# Side-chain swaps in a minibinder against a Nitrospirota DUF882 protein

The target is a DUF882 domain-containing protein from Nitrospirota.

Target sequence: MNTTDQSKWIWTRRAFLQISLVGTLLLSDRLVGPQPVQARELPEGRLTLVNVWTNERLDVTYRDEDGNYDLPALDDVNYLLRCHYTGEVGAIDVRVLEHVNLVQAKLGSRQEIHVISGFRSPEYNAMLVRTDRHVAKNSLHMQGQAIDLLIPGVPTTKLRQAALELQYGGIGSYKRSSYVHLDSGPFRHW

Starting binder sequence: MTKKEMAELVRRFVKLGYFIEIFHHAADKVFGGKDKELKEEIVEKYGKASDEERKKILLELADILE

Co-folded model of the target and the binder:
Amino acid sequence: MNTTDQSKWIWTRRAFLQISLVGTLLLSDRLVGPQPVQARELPEGRLTLVNVWTNERLDVTYRDEDGNYDLPALDDVNYLLRCHYTGEVGAIDVRVLEHVNLVQAKLGSRQEIHVISGFRSPEYNAMLVRTDRHVAKNSLHMQGQAIDLLIPGVPTTKLRQAALELQYGGIGSYKRSSYVHLDSGPFRHW
Amino acid sequence: MTKKEMAELVRRFVKLGYFIEIFHHAADKVFGGKDKELKEEIVEKYGKASDEERKKILLELADILE
């Protein structure tokens, strides 16, 4: 019986729209896994992103006050988070953006987010698989469903802990590393 | 990105403990499409390397780029 923290979440019209666009399969069974954050607790749909490879900076409102996603803004996000090796632009799953936004809101931070890796082209991922045993052949980065990031001035342990408490999706970090992986897959951590 | 800028980024990624993707960028910048056989030897060595060996390789590439 899962009686706990999910009862604290309050829905708004914006979150309901977000859930119905993305979470159709998530509603097949009331408790399919980590549920999307309640609408009333969604932070402003705004992020400041920095591509660490190019120093491009994007301050973007990707979701308006009514809970509607701004398609031109999402196009700008897709470009910023393009494969940094090949330059290929892929679609970023809005659930990844919400995961990042929720983590940042939980930390009380509005600082820029430094993105190390977003979309990863299939060609580039295949190259990585051949040269590193830790790279998955079917990485969520290839589906625009993962982001590797840090927030300057925020310790990695705090970033990871905030994400763990949310249980929104997958969370990765490594001992002695100063970045985290967040994704829109099932809640799991490493 | 200039060679100096790449060297700075390599050193930043070493501090972050992120060794995978930065290597390919750094190696491309050092070799510039030249010395393909040597580059492939270094790629193979890197793929088999421990994290400590990878850190050493990355810092050597950064020194060359400076």

All structures and effects described here come from computation and interface scoring, and none was measured at the bench.

## Mutant 1

With p.Arg54Tyr, predicted affinity decreases sharply, and the starting binder stays the best design so far. In the binder's fourth helix, Arg54 forms a salt bridge with target Asp132. Tyrosine only grazes target Arg176, and the binder docks differently. A rigid, neutral ring probably makes a poor substitute for a flexible, charged chain here.

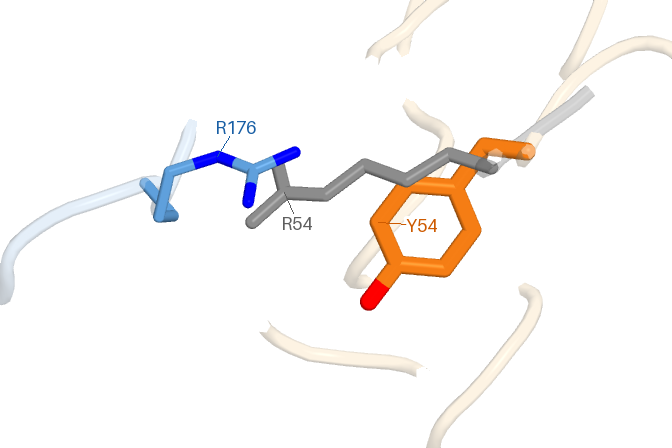
The p.Arg54Tyr site near target Arg176, with the old binder overlaid on the new pose, the old side chain in gray, the new in orange and target residues in blue. These views use one predicted model apiece and draw its polar contacts as dashes; the discussion ignores those that don't recur across predictions.

## Mutant 2

The swap p.Arg12Trp is superior by the score and is carried forward. This first-helix position gives up a hydrogen bond to target His114 and instead lies against target Val52 and Leu150. These aliphatic neighbours plausibly suit an aromatic ring better than a charged group.

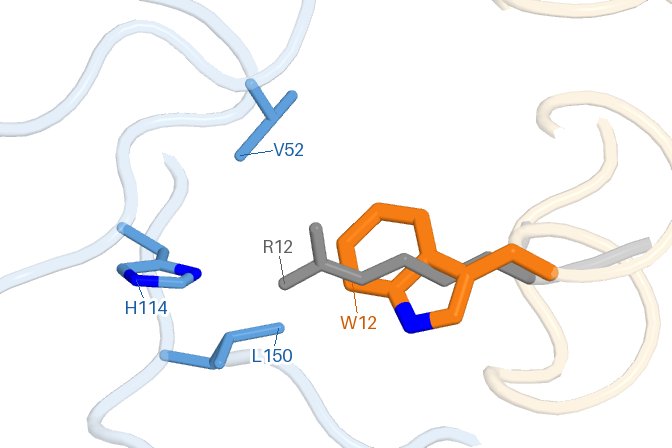
The p.Arg12Trp site with target Val52, His114 and Leu150.

## Mutant 3

Adding p.Arg54Lys increases predicted affinity, giving a new best design so far. Lysine keeps both the salt bridge to target Asp132 and a hydrogen bond to the target's Thr131 backbone. The gains appear elsewhere: binder Phe23 meets target Thr131, while binder Glu21 and His24 gain backbone hydrogen bonds with target Tyr124 and Met127, respectively. The slimmer cation may let the binder settle more closely.

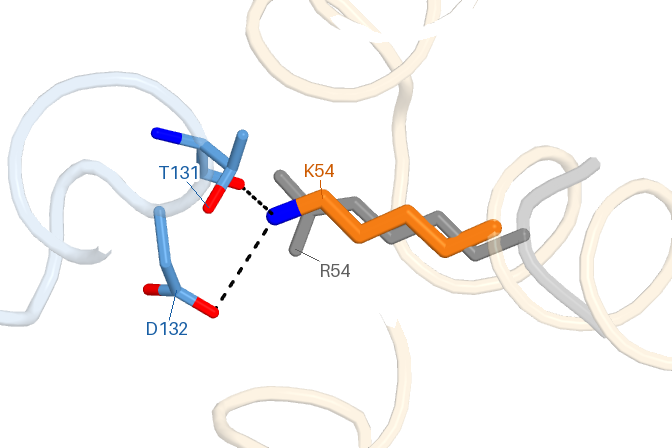
The p.Arg54Lys site with target Thr131 and Asp132.

## Mutant 4

The swap p.Leu16Ile leaves the ranking essentially unchanged and is not adopted. Both isomers, at the end of the binder's first helix, touch target Leu150 and make a main-chain hydrogen bond with target Ser178. Isoleucine also leans on that serine, without evident benefit.

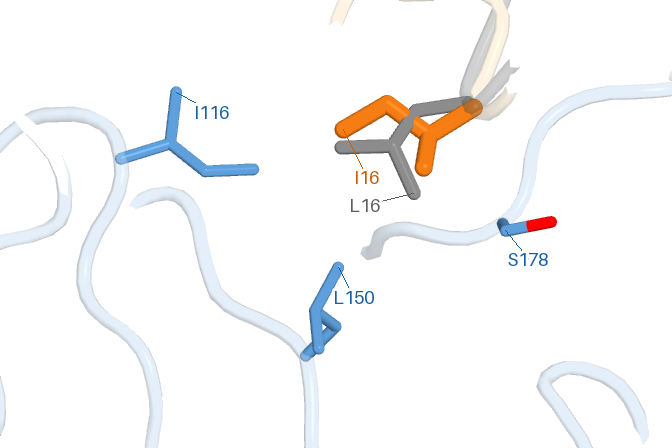
The p.Leu16Ile site with target Ile116, Leu150 and Ser178.

## Mutant 5

The p.Glu21Lys mutant is a far poorer predicted binder and is discarded. Glu21, in the loop before the binder's second helix, nestles among target Trp53, His84, Tyr124 and Leu128. It hydrogen-bonds to target His84 and Ser117 and pairs with target Arg120, although target Asp148 is also close. Lysine yields no reliable binding mode, possibly because it brings a positive charge up to Arg120.

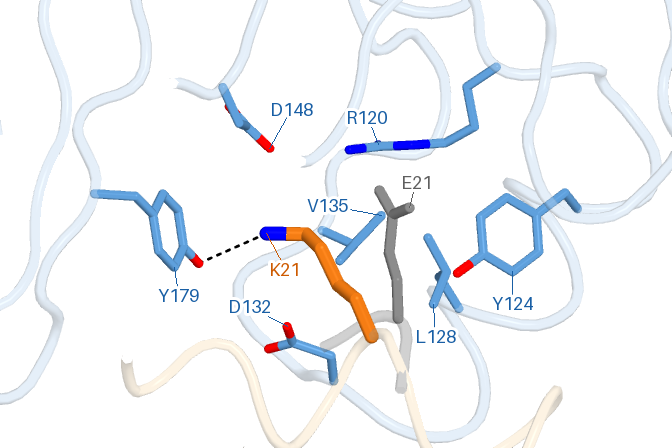
The p.Glu21Lys site with target residues including Arg120, Tyr124, Leu128 and Asp148.

## Mutant 6

With p.Gly17Val, the design ranks far lower, so mutant 3 stands. Gly17 lies in the loop after the binder's first helix, just brushing target Arg176, Ser177 and Tyr179. The valine variant cannot be placed with confidence. Branching right next to the backbone may be hard for this loop to accommodate.

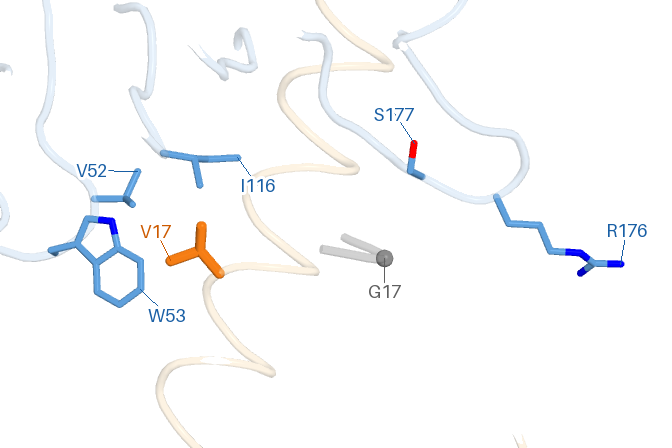
The p.Gly17Val variant overlaid on the earlier design's pose, with target residues including Trp53, Arg176 and Ser177.

## Mutant 7

The swap p.Leu16Asn is inferior by the score and is dropped. The main-chain bond to target Ser178 survives, but contact with target Leu150 disappears. Nearby, binder Tyr18 loses packing against target Asp148 and binder Glu21 trades some contacts. Since isoleucine is tolerated, position 16 seems to need a hydrophobic side chain to cover Leu150.

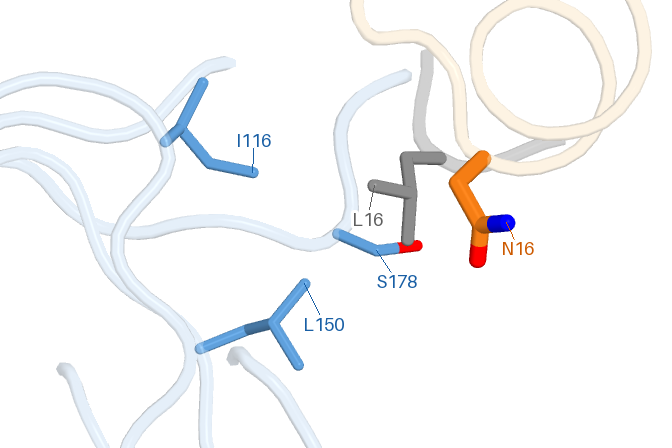
The p.Leu16Asn site with target Ile116, Leu150 and Ser178.

## Mutant 8

The combination p.Leu16Ile/p.Ile20Ser/p.His24Tyr/p.Lys36Pro ranks higher and becomes the best design so far. In the binder's second helix, Tyr24 retains histidine's contacts with target Tyr85, Tyr124 and Met127. It loses a hydrogen bond to target Thr131, but its larger ring rests against that residue and target Leu128. In the preceding loop, Ser20 exchanges isoleucine's contact with Leu128 for a hydrogen bond to target Asp132, while binder Lys54 loses its salt bridge to that aspartate.

Ile16 was neutral alone, and position 36 has no lasting target contact with either residue. Positions 20 and 24 are thus plausible contributors, but neither is tested separately.

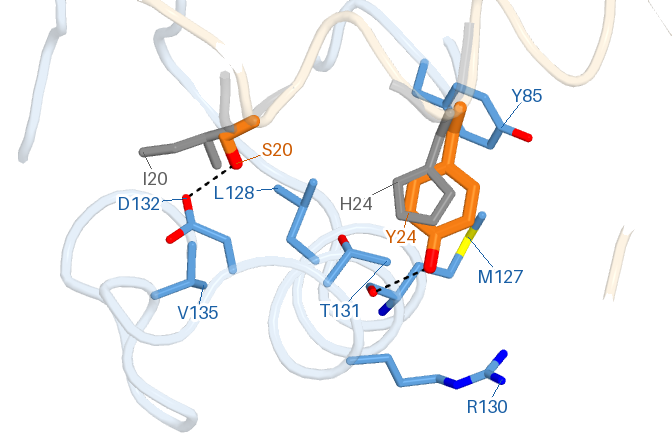
The p.His24Tyr and p.Ile20Ser sites with target residues including Tyr85, Met127, Leu128, Thr131 and Asp132.

## Mutant 9

Predicted affinity holds about level with p.Trp12Phe, and tryptophan stays. The smaller ring loses target Val52 and only skims target Leu150. The contacts do not explain why this costs so little; perhaps having an uncharged ring in place of arginine matters more than the extent of packing.

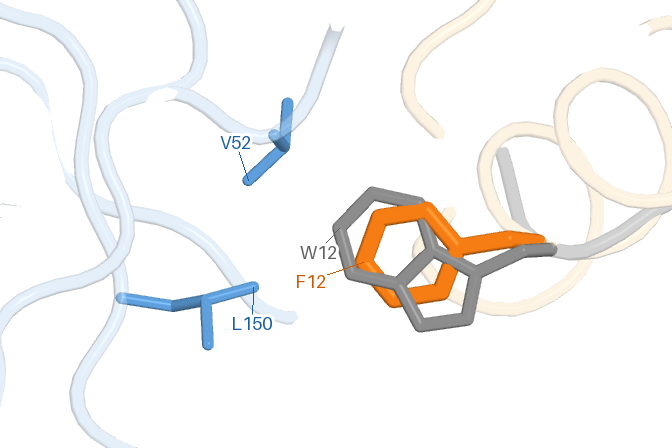
The p.Trp12Phe site with target Val52 and Leu150.

## Mutant 10

The set p.Trp12Arg/p.Ile16Leu/p.Glu21Ile/p.Val43Ile makes a poorer predicted binder and is not kept. Arg12 loses target Leu150 and scarcely reaches target Val52. Ile21 preserves much of glutamate's packing but none of its side-chain polar bonds. Leu16 still meets target Leu150, and position 43 remains marginal to the interface. Reversing the earlier gain at position 12 is a likely cost, though the swaps cannot be separated here.

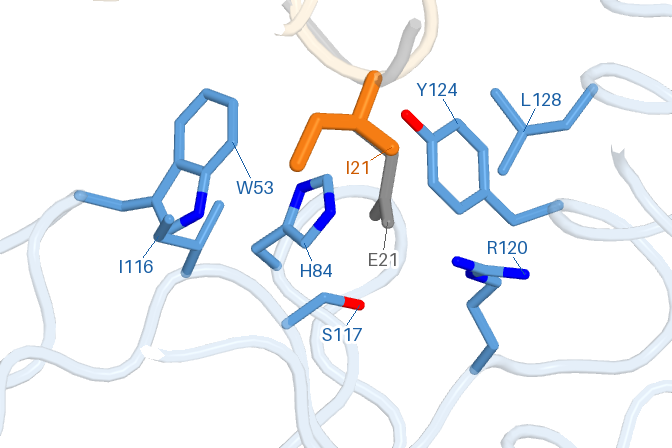
The p.Glu21Ile site with target residues including Trp53, His84, Ile116 and Arg120.

## Mutant 11

For p.Leu9Val/p.Glu21Phe/p.Tyr24Glu/p.Ala49Arg, predicted affinity decreases steeply, and mutant 8 remains the reference. No dependable complex emerges, so only the old contacts offer clues. The set shortens a leucine touching target Trp53, puts a bulky ring into the Glu21 site, replaces the well-packed Tyr24 with an acid and adds a cation near target Arg133. Any of these could contribute.

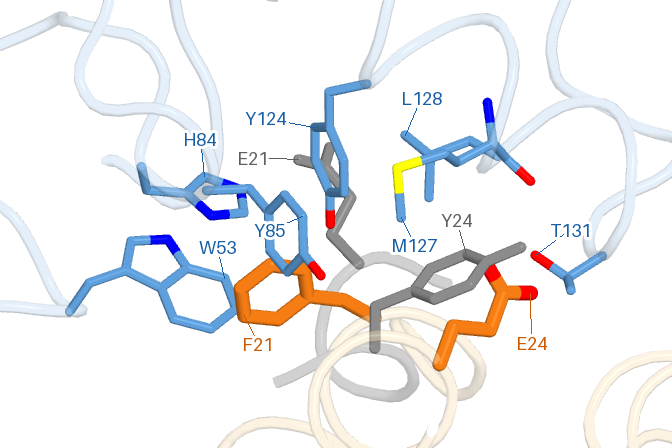
The p.Glu21Phe and p.Tyr24Glu sites overlaid on the earlier design's pose, with target residues including Trp53, His84, Tyr85 and Met127.

## Mutant 12

On its own, p.Glu21Ile ranks about the same and is not taken up. Isoleucine forfeits the bonds to target His84, Ser117 and Arg120, but keeps the backbone bond to target Tyr124 and fits against target Trp53, His84, Ile116 and Leu128. Binder Trp12 also gains contact with Ile116. Hydrophobic packing, together with removing an acid from beside target Asp148, may offset the lost bonds. This points to the other swaps, or their combination with Ile21, as the cost in mutant 10.

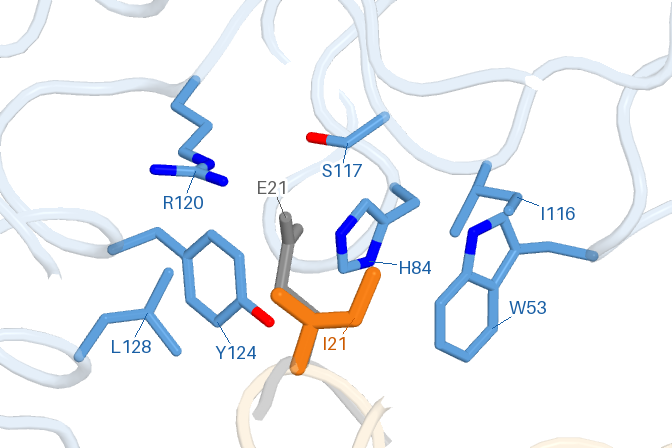
The p.Glu21Ile site with target Trp53, His84, Ile116, Ser117, Arg120, Tyr124 and Leu128.

## Mutant 13

The combination p.Glu21Ala/p.Phe23Tyr/p.Glu44Gln/p.Glu52Arg is markedly inferior by the score and is set aside. Ala21 reaches only target Trp53 and Tyr124, offering neither glutamate's polar bonds nor isoleucine's bulk. Tyr23 loses target Thr131, Gln44 gives up the salt bridge to target Arg130, and Arg52 finds no stable partner. Binder Tyr18 also loses its hydrogen bond to target Asp148, and binder Tyr24 its contact with target Tyr124. With losses so widespread, no single swap can be blamed.

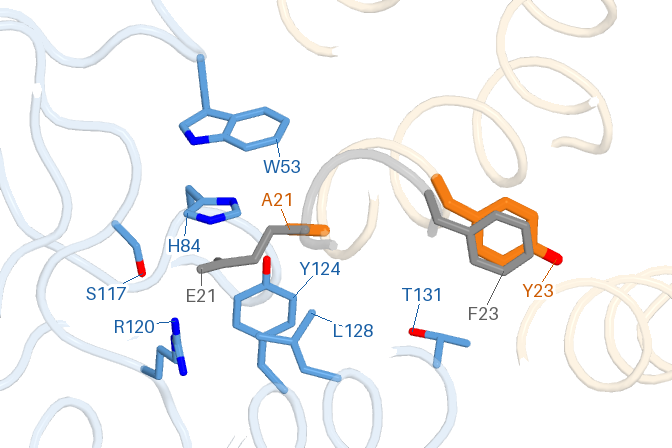
The p.Glu21Ala and p.Phe23Tyr sites with target residues including Trp53, Arg120, Tyr124 and Thr131.

## Mutant 14

The p.Leu9Phe mutant is a comparable predicted binder, so leucine is retained. From the binder's first helix, phenylalanine touches target Val52 as well as Trp53, but binder Glu21 loses its own contact with Trp53. The larger ring seems to redistribute packing without improving it.

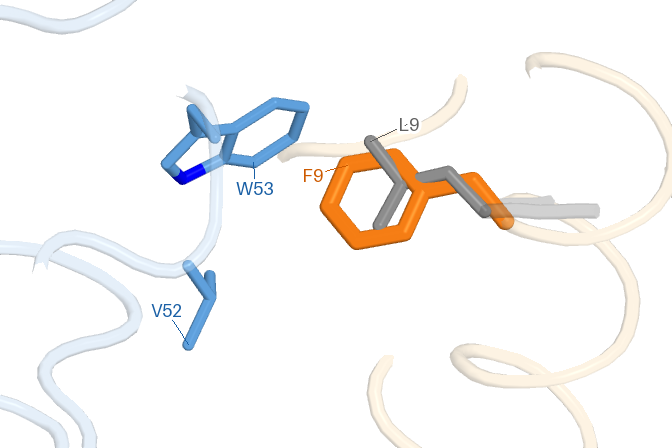
The p.Leu9Phe site with target Val52 and Trp53.

## Mutant 15

With p.Gly17Glu, the score is much the same, and glycine stays. Glutamate preserves the backbone hydrogen bond to target Ser177 and adds a salt bridge to target Arg176, which may be too exposed to count for much. The loop can evidently hold a side chain, suggesting that valine's difficulty lay in its shape or hydrophobicity.

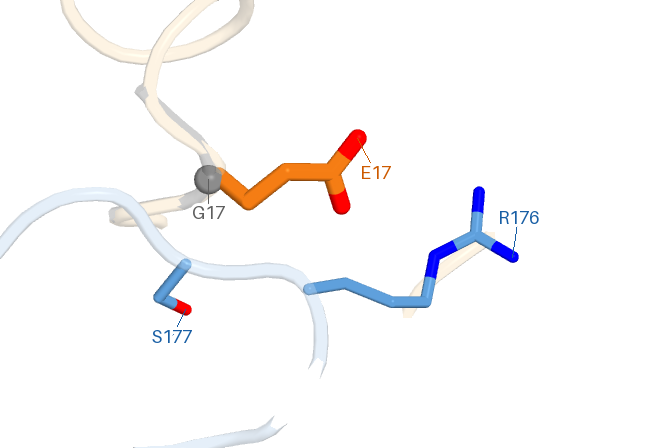
The p.Gly17Glu site with target Arg176 and Ser177.

## Mutant 16

The set p.Glu21Met/p.His25Arg/p.Tyr46His/p.Lys54His ranks much lower and is not carried forward. Its placement on the target is uncertain. Besides changing Glu21, it removes His25, which sits against target Trp53 and Tyr85 and hydrogen-bonds to target His84. It also replaces Tyr46 and Lys54, both in contact with target Thr131. The individual costs are unknown.

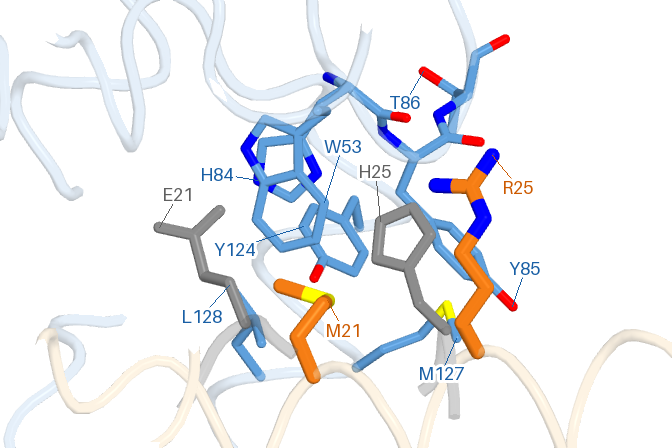
The p.Glu21Met and p.His25Arg sites overlaid on the earlier design's pose, with target residues including Trp53, His84, Tyr85 and Tyr124.

## Mutant 17

The swap p.Asp51Glu leaves predicted affinity about where it was and is not adopted. In the binder's fourth helix, aspartate has no persistent partner, whereas the longer glutamate forms a salt bridge with target Arg176. As in mutant 15, pairing with this arginine brings no clear gain.

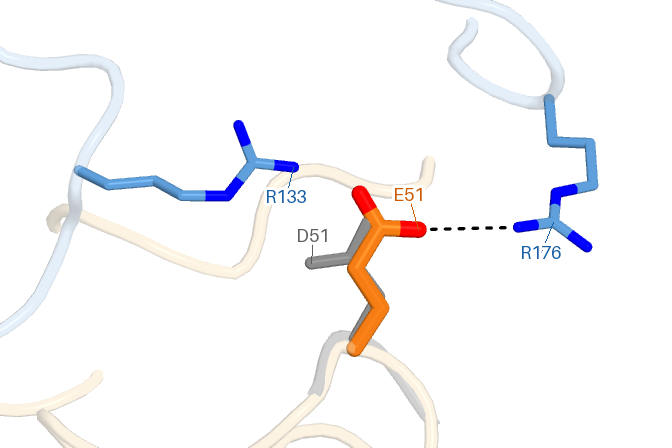
The p.Asp51Glu site with target Arg133 and Arg176.

## Mutant 18

Predicted affinity decreases greatly with p.Gly17Ala/p.Tyr24Ile/p.Asp28Ala/p.Glu52Ala, and the set is rejected. No trustworthy docking is obtained. Losing both the Tyr24 ring and Asp28, which hydrogen-bonds to target Tyr85, may loosen the hold of the binder's second helix. Glu52 made only a glancing contact with target Arg176, but neither its swap nor the loop change at Gly17 can be ruled out.

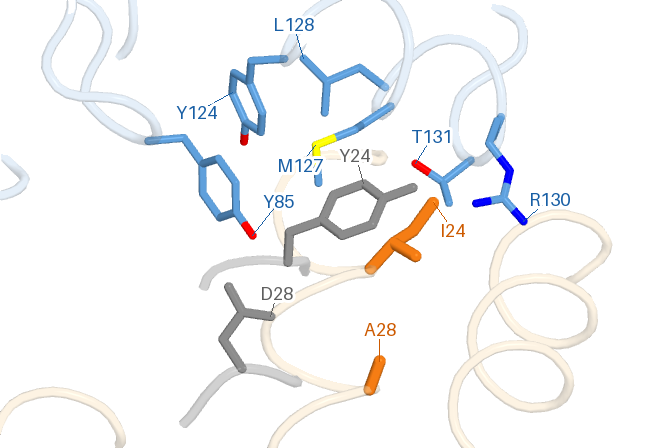
The p.Tyr24Ile and p.Asp28Ala sites overlaid on the earlier design's pose, with target residues including Tyr85, Tyr124, Met127 and Thr131.

## The final design

The best design overall is mutant 8, carrying p.Arg12Trp/p.Leu16Ile/p.Ile20Ser/p.His24Tyr/p.Lys36Pro/p.Arg54Lys. It ranks far above the starting binder, and its interface is predicted with confidence.

Final binder sequence: MTKKEMAELVRWFVKIGYFSEIFYHAADKVFGGKDPELKEEIVEKYGKASDEEKKKILLELADILE

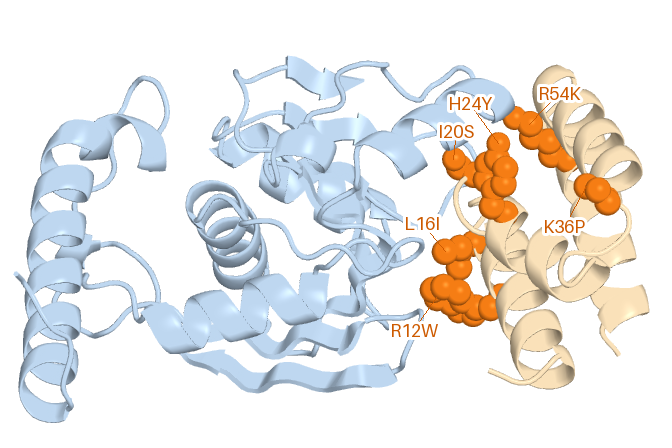
The final complex, with the target in pale blue, the binder in pale orange and the side chains that differ from the start as orange spheres.

## What this target wants from a binder

The predictions favor a hydrophobic face on the binder's first helix, covering target Val52, Trp53, Ile116 and Leu150. That means leucine or phenylalanine at position 9, an aromatic ring at 12, and leucine or isoleucine at 16, alongside the untested Phe13. The backbone at binder positions 16 and 17 bonds to target Ser178 and Ser177, and glycine or glutamate works at 17.

Binder position 21 fills a site of mixed character, where glutamate's polar bonds and isoleucine's packing score alike. Beside it, the favored design has Ser20 bonding to target Asp132, Tyr24 spread over the target's Tyr124–Thr131 helix, and His25 and Asp28 engaging target His84 and Tyr85, respectively, although these positions were only changed in combinations. At binder position 54, lysine is preferred to arginine, even though its salt bridge is absent from the final model.

The predictions argue against arginine at binder position 12, asparagine at 16, valine at 17, lysine at 21 and tyrosine at 54. Extra salt bridges to target Arg176 offer little, and every combination that altered Glu21 or replaced Tyr24 ranked lower.